The target was a bacterial DUF2187 family protein.

Target sequence: EILIRREGTTMPEEQPTPPPPVEVGAIVKINAGEDKGEEAKVIAVYTNSVAVELNKMQKNGTLARTVLSHKEYSKK

Starting antibody Fv, with VH and VL each numbered sequentially: VH: EVQLVESGGGLVQPGGSLRLSCAASGFTFSSYGMSWVRQAPGKGLEWVANIKSDGSGTYYLDSLKGRFTISRDNAKNSLYLQMNSLRAEDTAVYYCARDSDYGEGVYDPWGQGTLVTVSS VL: DIQMTQSPSSLSASVGDRVTITCRASQGIKLFLAWYQQKPGKAPKLLLYAISNLASGVPSRFSGSGSGTDFTLTISSLQPEDFATYYCQQDLSIPFTFGQGTKVEIK

Co-folded model of the target and the binder:
């Protein structure tokens, strides 16, 4: 049997509520950063963030992509 | 058992045309974006083209634009690459690749590849 | 276009060795980095996505790290089935470019 102690650890803090699930393909509104106010399509979902494609074109004719934490967007 | 099976490769002369096919099974084909990626003999991987799941967007390596056309038939679970005006530098194994369950633009799985040889 | 440069181009290693492969992007690519393994005559196989996340079925001896422009694939204890060529790939911007590959050979 292994006793586990965490030096410097008090009572476990309450964990943050997981963000609401979003699915690949969902449209979200960006709430923070350079692209605040833009709509974007979710192209990947990660534990703490999503990758999105913005509805604006880059110079090479493709849609811009970026990463948002789950607190940086809202469902539309 | 997700599977992608390429076909249609072969030997063709410069200036010729060839149409590659990729038969998909084991997943809902119409829910996934698809890509072609090629590999010249003894060389690395080169992205060729991508098509969105519903066919609404196609994207190409700039040097291939106008010569290659990616298309899909969701009713037949099939992806295609029409290659025209072929050149020696197009000699490669061509892989069909599916957007992964982890995100678009990351590929899982890949087909086994089909060899295209462009030679006089 | 975003260029991906791998280092080294090849290496020789023994079973049990720790192997480190680096990948440098010509500009920041955020989380848009994947790693693939390819054995001779076979299709590439996805190992890692979004820098550090293991694809399903990939052994835990594979790990990824990095940020910005500099990324690393590590194999903590090389196994016989790990002798292959490894490619990094960015998917931030079309064309989705791959590194030139790193061949890991038996010593």
């Amino acid at each position: 049997e292994i006793l586990i102690r965490r030096e410097g650890t008090t009572m476990p803090e309450e964990q943050p509520t997981p963000p609401p699930p979003v699915e690949v393909g969902a449209i979200v509104k960006i709430n923070a950063g350079e692209d605040k106010g833009e709509e974007a399509k979710v192209i990947a979902v990660y534990t703490n963030s999503v990758a999105v494609e913005l509805n604006k074109m880059q110079k090479n004719g493709t849609l811009a992509r970026t990463v948002l934490s789950h607190k940086e967007y809202s469902k539309k | 058992e997700v599977q992608l099976v390429e076909s249609g490769g072969g030997l063709v002369q410069p200036g010729g045309s060839l149409r590659l096919s990729c038969a998909a099974s084991g997943f809902t084909f119409s829910s996934y974006g698809m890509s072609w990626v090629r590999q010249a003999p003894g060389k690395g991987l080169e992205w060729v083209a991508n098509i969105k799941s519903d066919g609404s967007g196609t994207y190409y390596l700039d040097s291939l634009k106008g010569r290659f056309t990616i298309s899909r038939d969701n009713a037949k679970n099939s992806l295609y690459l029409q290659m025209n005006s072929l050149r020696a530098e197009d000699t490669a194994v061509y892989y069909c690749a599916r957007d992964s369950d982890y995100g678009e633009g990351v590929y899982d799985p890949w087909g086994q590849g089909t060899l295209v040889t462009v030679s006089s | 276009d975003i260029q991906m440069t791998q280092s080294p181009s090849s290496l020789s290693a023994s079973v049990g060795d720790r192997v480190t492969i680096t990948c440098r992007a010509s500009q920041g690519i955020k989380l848009f980095l994947a790693w693939y393994q390819q054995k001779p005559g076979k299709a590439p196989k996805l190992l890692l996505y979004a820098i550090s996340n293991l694809a399903s079925g990939v052994p835990s001896r594979f790990s990824g790290s990095g940020s910005g422009t500099d990324f690393t694939l590590t194999i903590s204890s090389l196994q016989p089935e790990d002798f292959a060529t490894y490619y990094c790939q960015q998917d931030l911007s079309i064309p989705f470019t791959f590194g030139q590959g790193t061949k890991v050979e038996i010593k």

All structures and binding effects were computed rather than measured, and they may be mistaken.

The first candidate changed VL leucine 54 to phenylalanine and VL serine 93 to threonine. It was predicted to perform worse against the target than the starting sequence. VL Ser93, in CDR-L3, had hydrogen-bonded to target Asn60, while VL Leu54 had no stable contact. The candidate could not be placed reliably on the target, leaving the cause unclear.

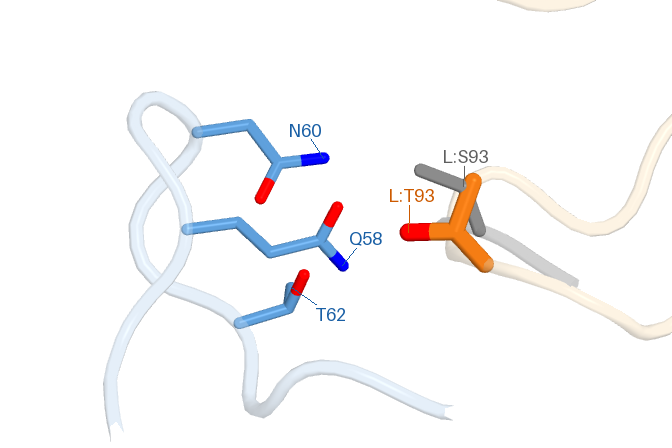
VL serine 93 to threonine near target Gln58, Asn60 and Thr62, with the old side chain gray, the new one orange and the target blue. Here and below, any dashes link polar atoms that lie close in one sampled model; some don't hold up in repeat predictions, and the text doesn't count them.

Changing VH aspartate 101 to asparagine and VL asparagine 53 to glutamate improved modelled binding. VH position 101 stayed out of contact, but the longer VL Glu53, in CDR-L2, made new hydrogen bonds to target Thr47, including its backbone. VH Tyr102 also gained a backbone hydrogen bond to target Tyr46, and VH Glu104 switched its salt bridge from target Lys41 to Arg65. The glutamate's reach plausibly helped, although neither replacement was tested alone. This candidate became the parent sequence.

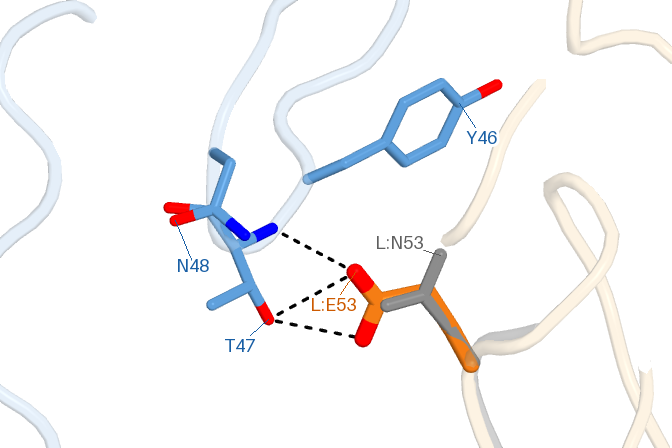
VL asparagine 53 to glutamate near target Tyr46, Thr47 and Asn48.

Changing VH glycine 103 to leucine brought a predicted loss in affinity relative to the parent sequence. The CDR-H3 glycine had grazed target Ile43 and Ala44, whereas leucine lay against target Val67 and the antibody shifted. Despite some new contacts, VH Tyr102 lost its hydrogen bond and VH Tyr59 left target Thr62. The earlier fit may have needed glycine's small size or flexibility.

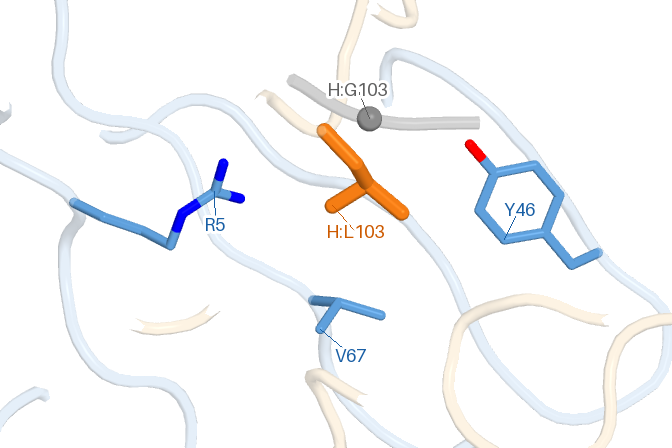
VH glycine 103 to leucine with target Arg5, Tyr46 and Val67.

A candidate changing VL lysine 30 to phenylalanine and VL aspartate 91 to tryptophan was predicted to perform far worse than the parent sequence. VL Lys30 had hydrogen-bonded to target Thr66 and the Arg65 backbone, and VL Asp91 had bonded to target Arg65 through its own backbone. No dependable binding arrangement emerged. Phenylalanine cannot supply lysine's side-chain hydrogen bonds, and tryptophan may have been too bulky, but these effects could not be separated.

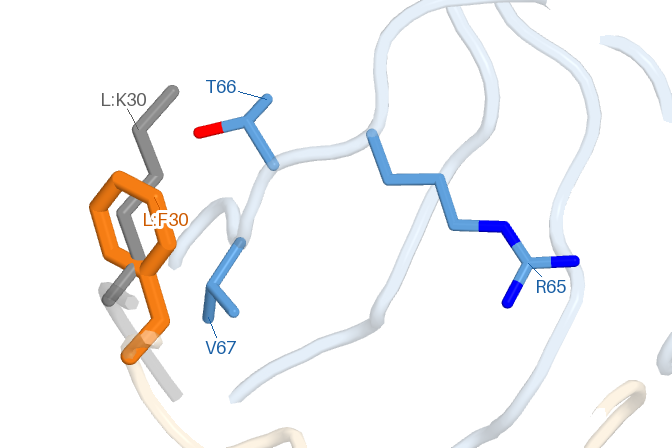
VL lysine 30 to phenylalanine near target Arg65, Thr66 and Val67.

Changing only VL serine 93 to threonine greatly improved modelled binding. In this parent sequence, serine had only brushed target Gln58 and Asn60, while threonine hydrogen-bonded to both. Threonine retains the hydroxyl and adds a methyl group, which may have held it facing this polar loop. The replacement was carried forward. Its earlier appearance, with another partner and a different parent, had concealed this benefit.

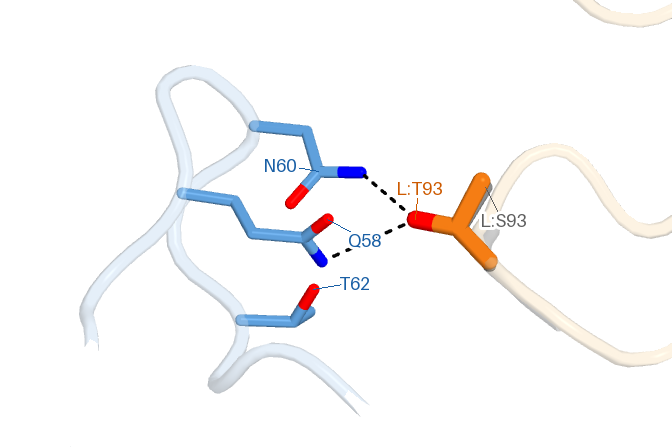
VL serine 93 to threonine beside target Gln58, Asn60 and Thr62.

After changing VH tyrosine 102 to valine, VL glutamate 53 to valine and VL isoleucine 94 to threonine, the binder showed a large predicted loss in affinity. The original residues had engaged target Tyr46, Thr47, and Asn60 with Thr62, respectively. The candidate's placement was uncertain. VL Val53 lacked glutamate's hydrogen-bonding group and VL Thr94 offered less nonpolar surface, so several causes were possible.

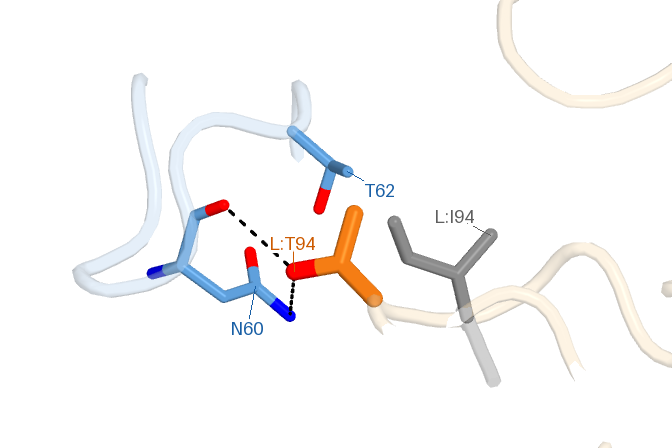
VL isoleucine 94 to threonine near target Asn60 and Thr62.

The candidate changing VL phenylalanine 96 to leucine was predicted to perform far worse than the parent sequence. The ring had only skimmed target Arg65. Leucine made no lasting contact, and VH Tyr102 lost its hydrogen bond. These changes hardly explained so large a drop, but this position commonly lies between VH and VL, where the ring may have supported the loops.

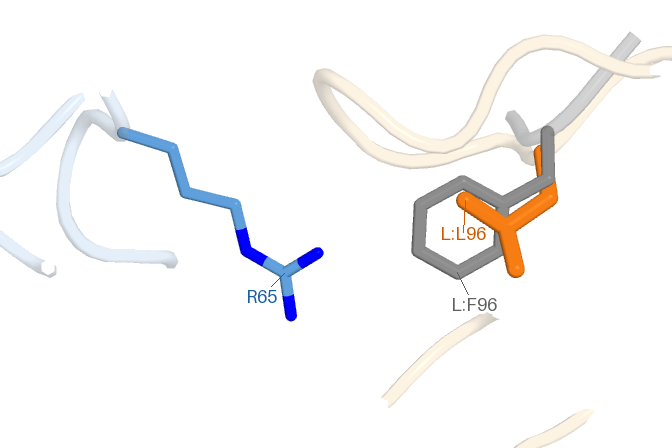
VL phenylalanine 96 to leucine near target Arg65.

Changing VH tyrosine 59 to glutamine severely impaired modelled binding. The CDR-H2 tyrosine had rested against target Thr62, which glutamine scarcely reached, and VH Glu104 lost its backbone hydrogen bond to target Arg65. A broad, rigid ring apparently suited this loop better than a flexible amide.

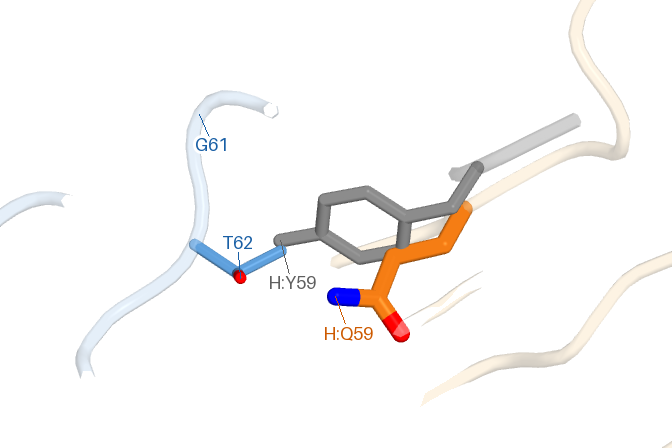
VH tyrosine 59 to glutamine beside target Gly61 and Thr62.

With VL lysine 30 changed to serine, predicted affinity fell far below that of the parent sequence. The CDR-L1 lysine had both lain against target Thr66 and hydrogen-bonded to it, whereas serine merely grazed target Val67. Polarity alone seemed insufficient without the length to reach Thr66.

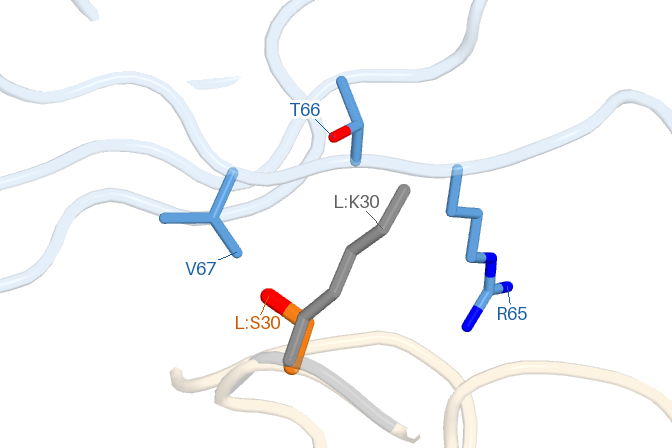
VL lysine 30 to serine near target Arg65, Thr66 and Val67.

The candidate changing VL leucine 92 to valine was predicted to perform far worse than the parent sequence. Leucine had packed against target Arg65, but the shorter valine made only glancing contact. Arginine has a hydrocarbon stem beneath its charged tip, and covering it probably required leucine's extra reach.

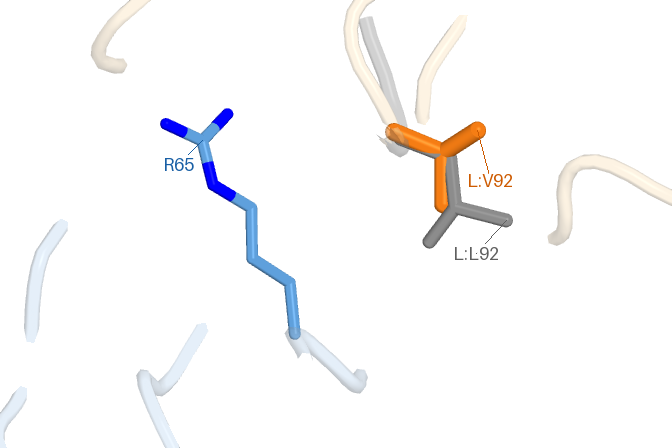
VL leucine 92 to valine beside target Arg65.

Changing VH glutamate 104 to threonine and VL leucine 31 to tryptophan sharply impaired modelled binding. VH Glu104 had formed a salt bridge and a backbone hydrogen bond with target Arg65, despite sitting near the like-charged target Glu53. VL Leu31 had packed against target Val67. With no credible complex to inspect, lost charge and added bulk both remained possible explanations.

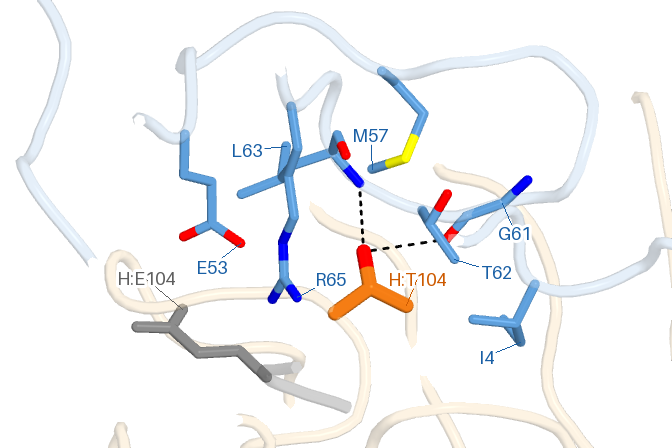
VH glutamate 104 to threonine with target Glu53, Thr62 and Arg65 among the residues drawn.

After changing VL glutamate 53 to arginine, VL threonine 93 to asparagine and VL phenylalanine 96 to threonine, predicted affinity dropped steeply. These replacements disturbed the hydrogen-bonding partners of target Thr47, Gln58 and Asn60 and removed the ring near target Arg65. The candidate found no convincing position on the target, and no single replacement could be blamed.

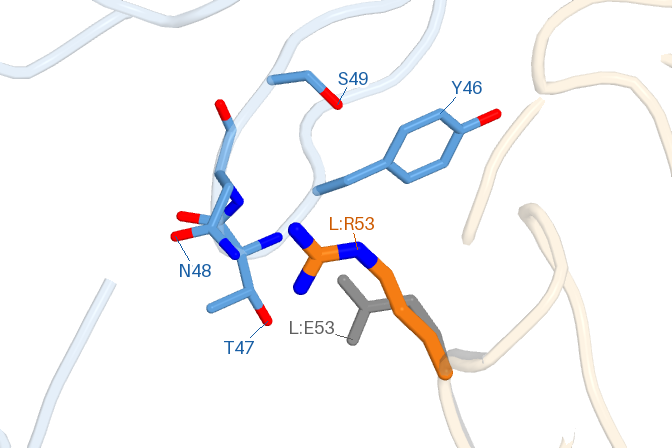
VL glutamate 53 to arginine near target Tyr46, Thr47, Asn48 and Ser49.

The candidate changing VH glycine 105 to aspartate was predicted to perform better than the parent sequence. Glycine had made no persistent contact, while aspartate joined VH Glu104 in forming a salt bridge with target Arg65. VH Glu104 also gained packing against target Ile43, and VL Leu31 against target Tyr46. These gains apparently outweighed the backbone hydrogen bonds lost by VH Tyr102 and Glu104, and the replacement was kept.

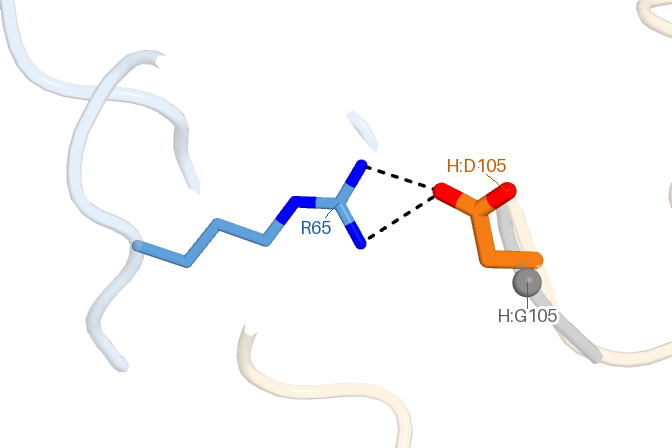
VH glycine 105 to aspartate beside target Arg65.

Changing VH valine 106 to isoleucine, VL leucine 54 to phenylalanine and VL aspartate 91 to isoleucine improved modelled binding. The first two positions stayed out of steady contact. VL Ile91 preserved the hydrogen bond to target Arg65, which used the antibody's backbone and so needed no acidic side chain. VL Glu53 gained packing against target Tyr46. The contacts did not reveal which replacement helped, and all three entered the parent sequence.

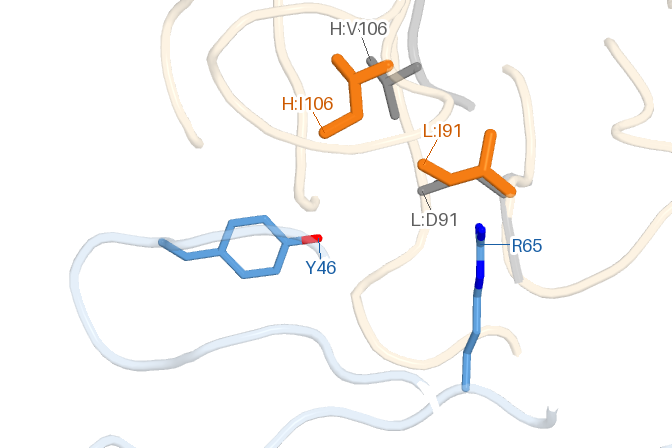
VL aspartate 91 to isoleucine and VH valine 106 to isoleucine, with target Tyr46 and Arg65.

Changing VH isoleucine 106 to phenylalanine brought a large predicted loss in affinity. Unlike isoleucine, the ring reached target Tyr46, but VL Glu53 lost its packing against that same residue. The new contact may have crowded out a more useful arrangement, and the parent sequence was retained.

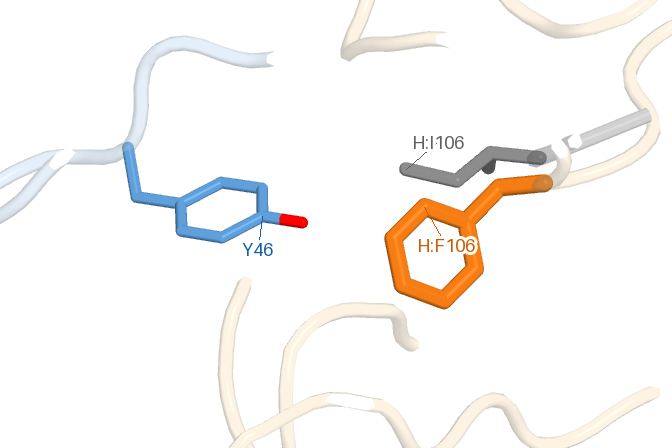
VH isoleucine 106 to phenylalanine near target Tyr46.

The best design carried VH Asn101, Asp105 and Ile106 with VL Glu53, Phe54, Ile91 and Thr93. It had a confidently modelled interface and far better predicted binding than the starting antibody.

Final sequence: VH: EVQLVESGGGLVQPGGSLRLSCAASGFTFSSYGMSWVRQAPGKGLEWVANIKSDGSGTYYLDSLKGRFTISRDNAKNSLYLQMNSLRAEDTAVYYCARDSNYGEDIYDPWGQGTLVTVSS VL: DIQMTQSPSSLSASVGDRVTITCRASQGIKLFLAWYQQKPGKAPKLLLYAISEFASGVPSRFSGSGSGTDFTLTISSLQPEDFATYYCQQILTIPFTFGQGTKVEIK

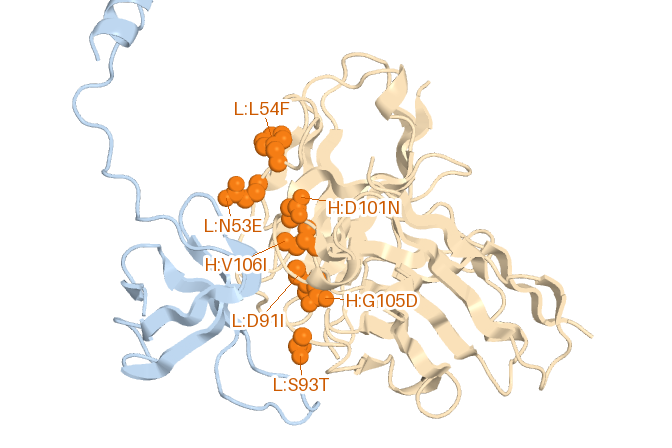
The final complex, with the target pale blue, the antibody pale orange and the changed side chains as orange spheres.

The predictions favored surrounding target Arg65 with acidic side chains at VH 104 and 105, packing from VL Phe32 and Leu92, and a backbone hydrogen bond from VL 91. VH Glu104 also engaged target Lys41 and Ile43, while VH Lys52 paired with target Glu53. The target loop from Gln58 to Thr62 was best served by threonine's hydroxyl at VL 93, nonpolar packing from VL Ile94 and an aromatic ring at VH 59. Target Thr66 and Thr47 suited long polar side chains, VL Lys30 and Glu53 respectively, while target Tyr46 rested against VL Leu31, Tyr49 and Ala50.

The predictions argued against shortening VL Lys30 or Leu92, removing the rings at VH 59 or VL 96, and putting leucine at VH 103 or an aromatic ring at VH 106, even where the added bulk created a new contact.